Side-chain swaps in a minibinder against a Runella DNA polymerase beta domain protein

The target is a region of a DNA polymerase beta domain protein from Runella. The surface covered by the binder takes in one face of a helix, a neighboring strand, and nearby loops and short helical stretches. The 91-residue minibinder lays its second and third helices across it.

Target sequence: MSHRAIPSELKSLLADLKKGLLELYGERLHQVILFGSYARGEQREESDVDVLVVLNDDSVRGMSEINTLVNLSDALYWKYNKTVSAKAASLSRFNLKLPLYQNVREDGIPV

Starting binder sequence: SLKKRIKKFVSKESKILEKLIDTFKRERKKFSDDTKKIIEFLIEDLKGMMNIALALITDKTLSERMKEHKFRFYAENIRFYSQKLKELIAQ

The two are predicted to dock like this:
């Protein structure tokens, strides 16, 4: 994981996101990781907020979790005028040695 | 226009997915049963997300701002899971 701090401009948004994810997932929620441009300090004003939601489940169907996550993303859009691009992964799949997940582990900031 | 952007995006991603499906079918034997299931679910999920993105074009309940936001949400998910599929097939 990156040693960068959570960007100060995202602290309220990410706190609300974490709270919403805990309400939706409870014990299924393993970790929330900020990644992408905001995690690397490369964001533009119009940049999406990239978030990986890691769940304790053995497998995760993207469509099932995307339907759940889009409602939370809508609520955050209304409040913060930012699009949270949340993706779900199971913990077992997140541990795979894919370049996609390795980049999230290396550059990501725990929320 | 947002309609043009959505159609162009989905057309591009759909062609990428078709090529990945063809590769998966040709090289099916190299994958474990577990990996095959992940790939098959990813293909179904990508198709579903593309259909949802296309449905935004005619959704009368959404403002143009909300359509733009939702398109960005689904587009980034499509890109993310398309990249995951690409990497699984290439391994």
């Amino acid at each position: 994981m990156s040693h960068r701090a959570i960007p100060s401009e995202l602290k309220s948004l990410l706190a609300d996101l974490k709270k919403g994810l805990l309400e939706l997932y409870g014990e299924r929620l393993h970790q929330v990781i900020l990644f992408g441009s905001y995690a690397r300090g490369e964001q533009r004003e119009e940049s999406d907020v990239d978030v990986l939601v890691v769940l304790n489940d053995d497998s995760v169907r993207g469509m099932s979790e995307i339907n759940t996550l889009v409602n939370l993303s809508d609520a955050l859009y209304w409040k913060y005028n930012k699009t949270v691009s949340a993706k779900a992964a199971s913990l077992s799949r997140f541990n795979l040695k894919l370049p996609l997940y390795q980049n999230v582990r290396e550059d990501g900031i725990p929320v | 226009s947002l309609k043009k952007r959505i159609k162009k995006f989905v057309s591009k991603e759909s062609k990428i997915l078709e090529k990945l499906i063809d590769t998966f079918k040709r090289e099916r034997k190299k994958f474990s049963d577990d990996t095959k299931k992940i790939i098959e679910f990813l293909i179904e999920d990508l198709k579903g997300m593309m259909n949802i993105a296309l449905a935004l074009i005619t959704d009368k309940t959404l403002s143009e701002r909300m359509k733009e936001h939702k398109f960005r949400f689904y587009a980034e998910n499509i890109r993310f899971y398309s990249q995951k599929l690409k990497e699984l097939i290439a391994q």

Nothing here has been tested at the bench; structures and effects on binding alike are computed. Each design makes one swap in the parent, meaning the best binder so far.

1. Is p.Phe41Trp bad news for binding? Prediction: No, neither good nor bad. On binder helix 2, either ring rests against target Arg61. The larger one finds no additional partner, and the parent keeps Phe41.

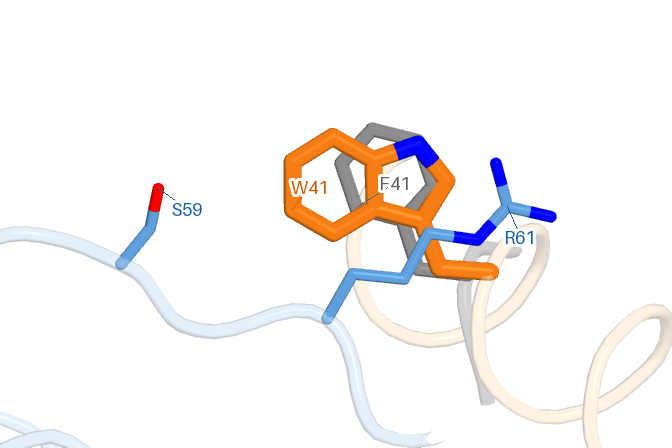
The p.Phe41Trp swap, with the old side chain in gray, the new one in orange, and target Ser59 and Arg61 in blue. Throughout, dashed lines are the polar contacts of just the one model drawn; the text follows the consensus of the predictions, so the two can differ.

2. Is p.Lys70Ala a gain, a loss or neutral for binding? Prediction: A large loss. Lys70, on binder helix 3, forms a salt bridge with target Asp74, which alanine cannot do. The variant cannot be placed reliably on the target, so the role of the missing charge is an inference.

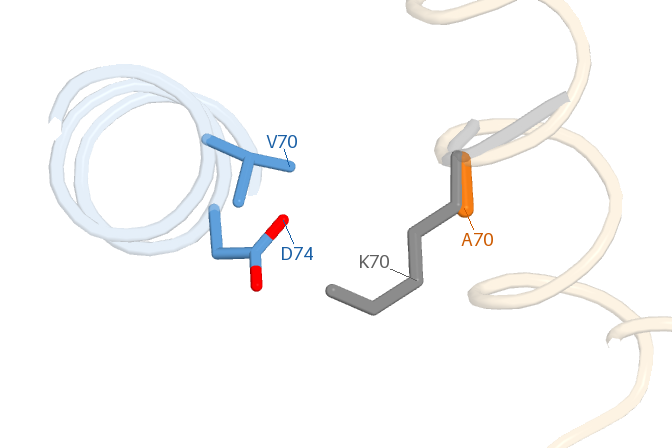
The p.Lys70Ala variant laid onto the parent's pose, beside target Val70 and Asp74.

3. Does p.Phe73Pro lose affinity for the target? Prediction: Yes, a great deal. Phe73, on binder helix 3, nestles among target Ile66, Leu69, Val70, Ser73 and Ser85. Proline reaches only Val70, and the binder shifts position. It probably both vacates a hydrophobic patch and distorts the helix.

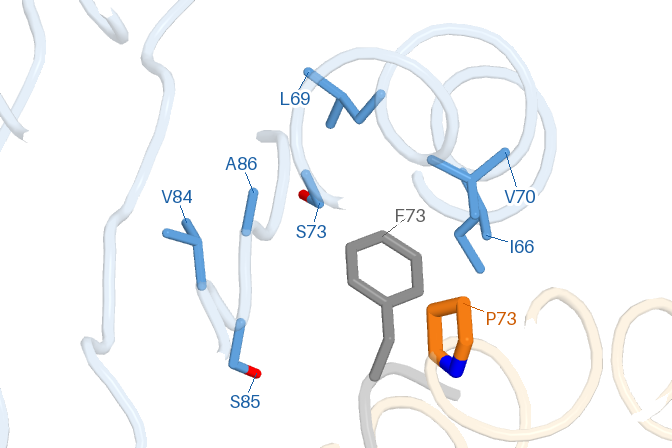
The p.Phe73Pro swap among target Ile66, Leu69, Val70, Ser73 and Ser85.

4. Does p.Phe80Met compromise binding? Prediction: Yes, severely. The ring on binder helix 3 touches target Phe35, Leu52, Lys87, Leu100 and Tyr101. Methionine misses Leu52 and Tyr101, and the salt bridge from binder Asp45 to target Arg61 also goes. A flexible chain seems a poor substitute for a broad ring here.

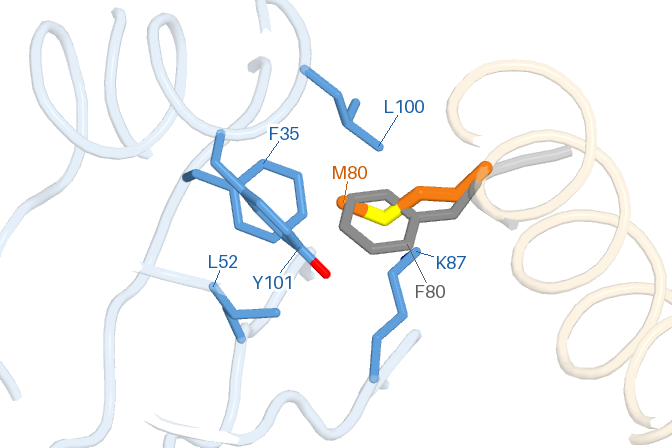
The p.Phe80Met swap among target Phe35, Leu52, Lys87, Leu100 and Tyr101.

5. Does p.Phe80Pro leave affinity intact? Prediction: No, affinity drops sharply. The same ring is removed, and no trustworthy structure of the complex emerges. Proline lacks the backbone hydrogen that helices use for bonding, so it may disturb helix 3 as well.

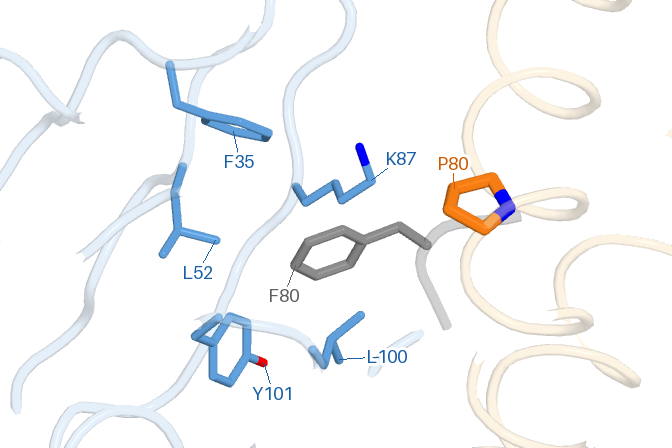
The p.Phe80Pro swap with target Phe35, Leu52, Lys87, Leu100 and Tyr101.

6. Would p.Asp45Ala bind better or worse than the parent? Prediction: Worse. Asp45, on binder helix 2, pairs with target Arg61 and hydrogen-bonds to the backbone of target Gly62. Alanine still touches target Gly62 and Met63 but makes neither polar link, which likely explains the decline.

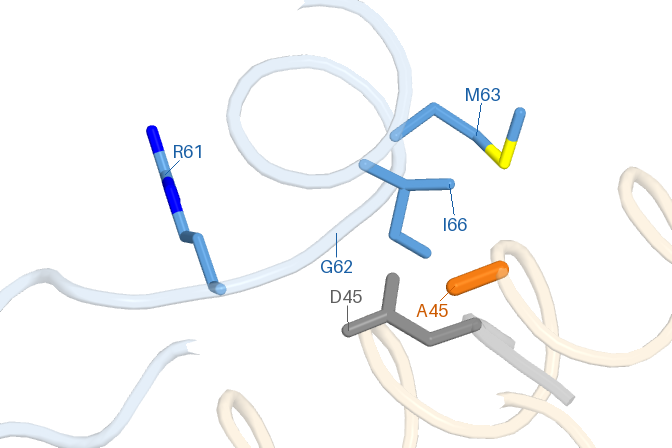
The p.Asp45Ala swap beside target Arg61, Gly62, Met63 and Ile66.

7. Is p.Ile52Leu bad news for binding? Prediction: No, it's good news. Isoleucine on binder helix 2 meets only target Met63, whereas leucine also reaches target Ile66. Elsewhere, binder Met49 adds a contact with target Gly62, and binder Phe73 with target Val84. Moving the branch away from the backbone plausibly suits both the patch and the helix. This design becomes the parent.

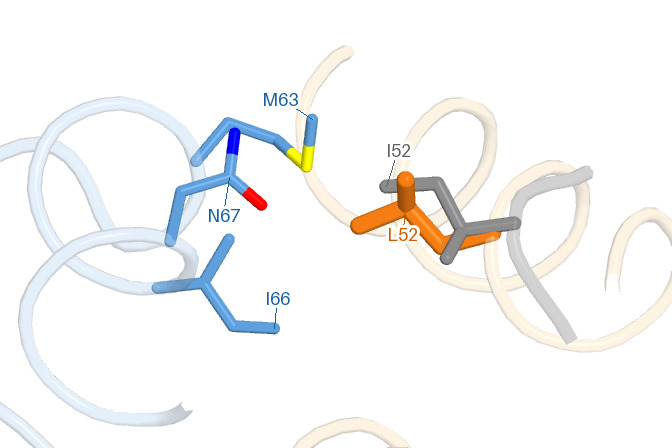
The p.Ile52Leu swap beside target Met63, Ile66 and Asn67.

8. Does p.Met66Gln count as a gain, a loss or neutral? Prediction: A large loss of binding. Met66, on binder helix 3, lies against target Asp74, Tyr77 and Trp78, while glutamine holds no lasting contact. The two are similar in length, suggesting that these target rings favor a nonpolar partner.

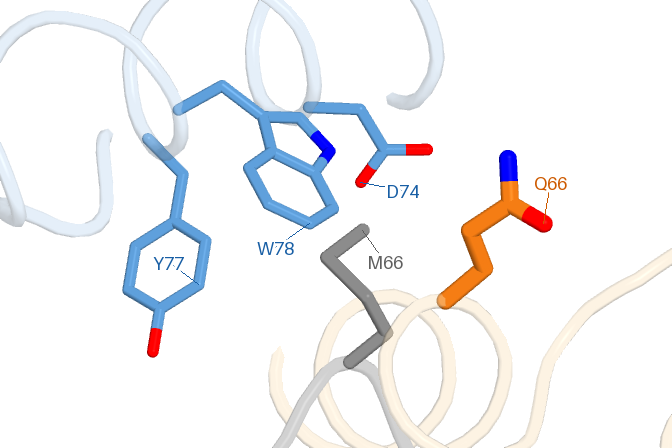
The p.Met66Gln swap with target Asp74, Tyr77 and Trp78.

9. Does p.Glu87Met lose affinity? Prediction: Yes, affinity is lost. Late in binder helix 3, both residues touch target Pro99 and Leu100, but only glutamate hydrogen-bonds to the Leu100 backbone. Packing alone apparently cannot replace that bond.

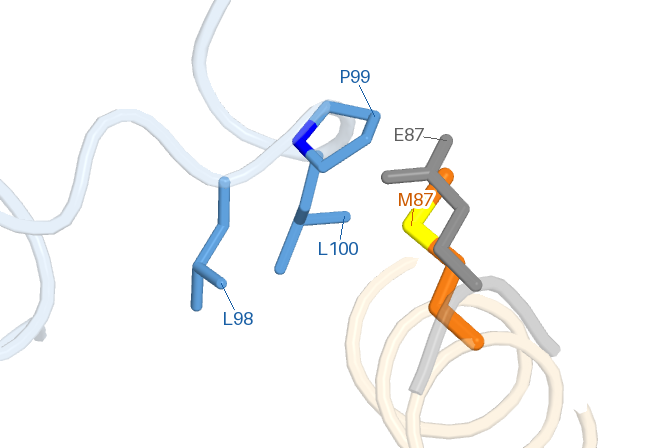
The p.Glu87Met swap beside target Leu98, Pro99 and Leu100.

10. Is binding compromised by p.Leu52Phe? Prediction: Yes, badly. Phenylalanine keeps leucine's contacts with target Met63 and Ile66 and adds Asn67, but binder Met49 loses touch with target Met63. The ring may be too bulky, crowding its neighbors out of place.

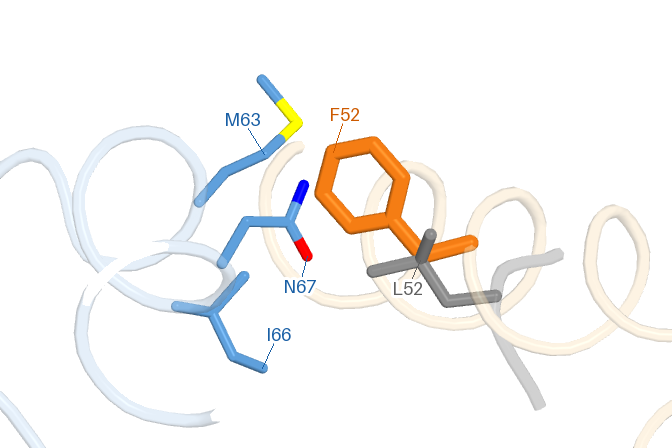
The p.Leu52Phe swap beside target Met63, Ile66 and Asn67.

11. Is affinity intact after p.Met49Glu? Prediction: No, it falls steeply. Met49, on binder helix 2, covers target Gly62, Met63 and Ile66, and glutamate only grazes the last two. Burying a charge against this greasy surface is probably too costly.

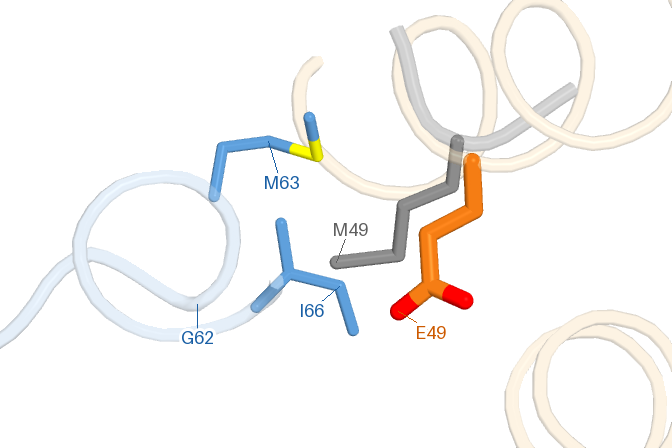
The p.Met49Glu swap with target Gly62, Met63 and Ile66.

12. Would p.Asp45Val bind better or worse than the parent? Prediction: Far worse. Valine touches target Gly62 and Ile66 but, like alanine, gives up the Arg61 salt bridge and the backbone hydrogen bond. Both results suggest that the carboxylate matters, and valine's branching near the backbone may add a cost within a helix.

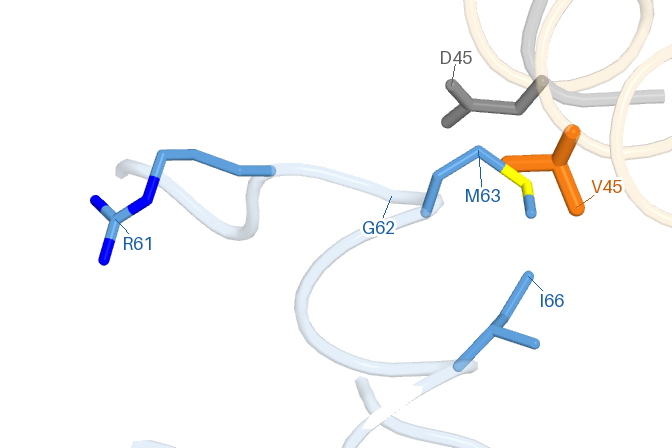
The p.Asp45Val swap beside target Arg61, Gly62, Met63 and Ile66.

13. Is p.Lys70His bad news for binding? Prediction: Yes, it's bad news. Histidine contacts target Val70 and Asp74, but its link to Asp74 is a hydrogen bond instead of a salt bridge. Histidine is mostly uncharged at neutral pH, so this result, like alanine's, points to a need for positive charge.

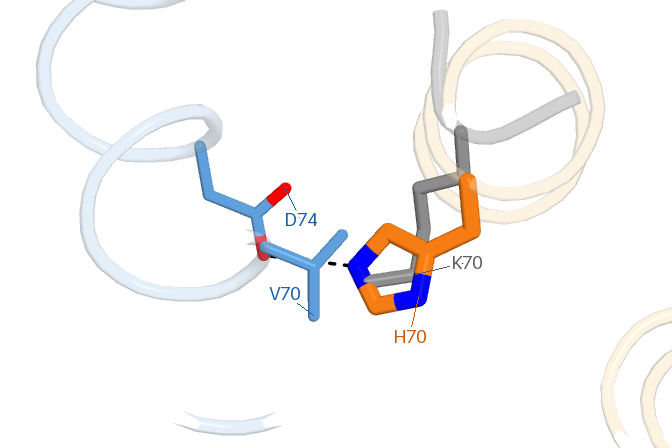
The p.Lys70His swap beside target Val70 and Asp74.

14. Which label fits p.His69Leu for binding: gain, loss or neutral? Prediction: Loss. His69, on binder helix 3, sits among target Ser73, Asp74, Tyr77 and Thr83, hydrogen-bonding to Asp74 and Thr83. Leucine only leans on target Val70 and Asp74, and the missing bonds are a likely cause.

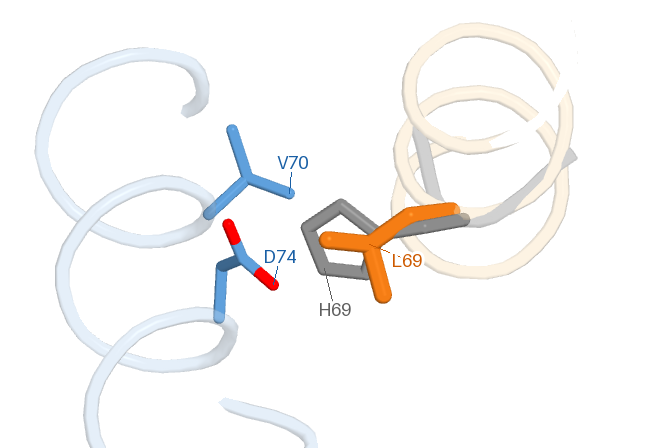
The p.His69Leu swap near target Val70 and Asp74, with the parent laid onto the new pose.

15. Does p.Leu88Ser lose affinity? Prediction: No, affinity is about the same. Leu88, near the end of binder helix 3, touches target Leu98, while serine merely brushes target Arg93. This outlying contact seems dispensable, though the parent keeps Leu88.

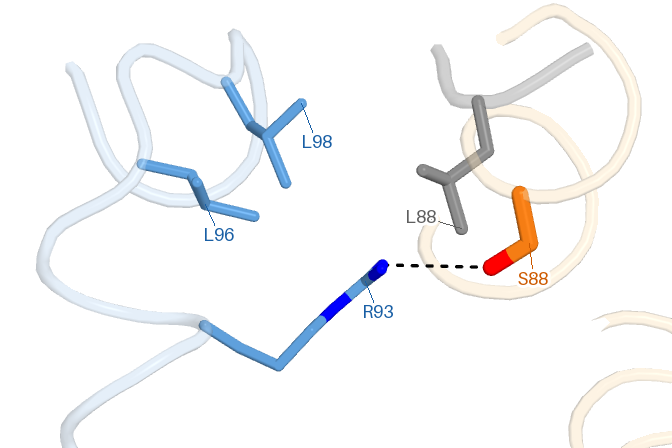
The p.Leu88Ser swap with target Arg93, Leu96 and Leu98.

16. Does p.Lys84Glu compromise binding? Prediction: It doesn't; it strengthens it. Lysine on binder helix 3 touches and hydrogen-bonds to target Tyr101. Glutamate does both, reaches target Leu100 and forms a salt bridge with target Arg93, which gives up its pairing with binder Asp34. An acid here probably complements the arginine better. This design, still carrying Leu52, becomes the parent.

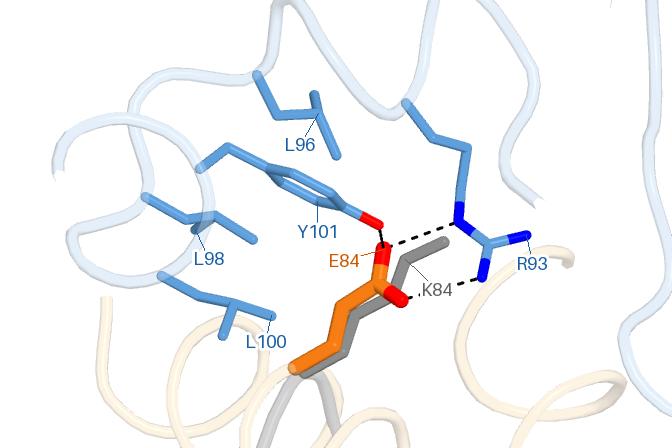
The p.Lys84Glu swap with target Arg93, Leu96, Leu98, Leu100 and Tyr101.

17. Does p.Lys70Arg leave affinity intact? Prediction: Yes, it is about unchanged. Arginine preserves the salt bridge with target Asp74 and adds a contact with target Val70. Either long, positive side chain appears to serve, and the parent keeps Lys70.

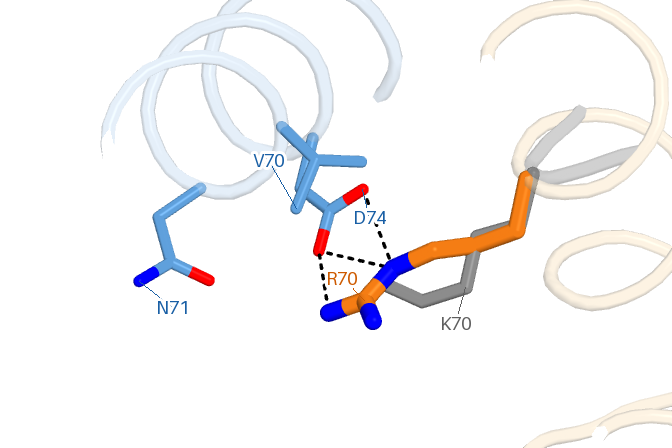
The p.Lys70Arg swap beside target Val70, Asn71 and Asp74.

The best design overall is p.Ile52Leu/p.Lys84Glu. It is predicted to bind far better than the start, and its interface is modelled with confidence.

Final binder sequence: SLKKRIKKFVSKESKILEKLIDTFKRERKKFSDDTKKIIEFLIEDLKGMMNLALALITDKTLSERMKEHKFRFYAENIRFYSQELKELIAQ

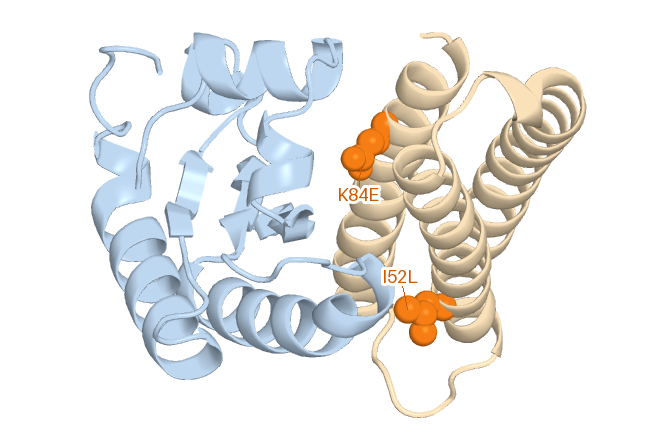
The final complex, with the target in pale blue, the binder in pale orange, and the p.Ile52Leu/p.Lys84Glu side chains as orange spheres.

On binder helix 2, the predictions favor an acid at position 45 for target Arg61 and the Gly62 backbone, then methionine at 49 and leucine at 52 over target Met63 and Ile66. On helix 3, they favor phenylalanine at 73 and 80 for the largely hydrophobic patches beside the target's strand, and methionine at 66 against target Tyr77 and Trp78.

Around that packing, they favor matched polar partners: histidine at binder position 69 for target Asp74 and Thr83, lysine or arginine at 70 for Asp74, glutamate at 84 for target Arg93, and glutamate at 87 for the target's Leu100 backbone. Binder positions 41 and 88 each tolerate the one swap tried. The predictions argue against proline in place of the helix 3 rings, polar replacements for the two methionines, a bulky ring at binder position 52, and trading a salt bridge or hydrogen bond for nonpolar contact alone.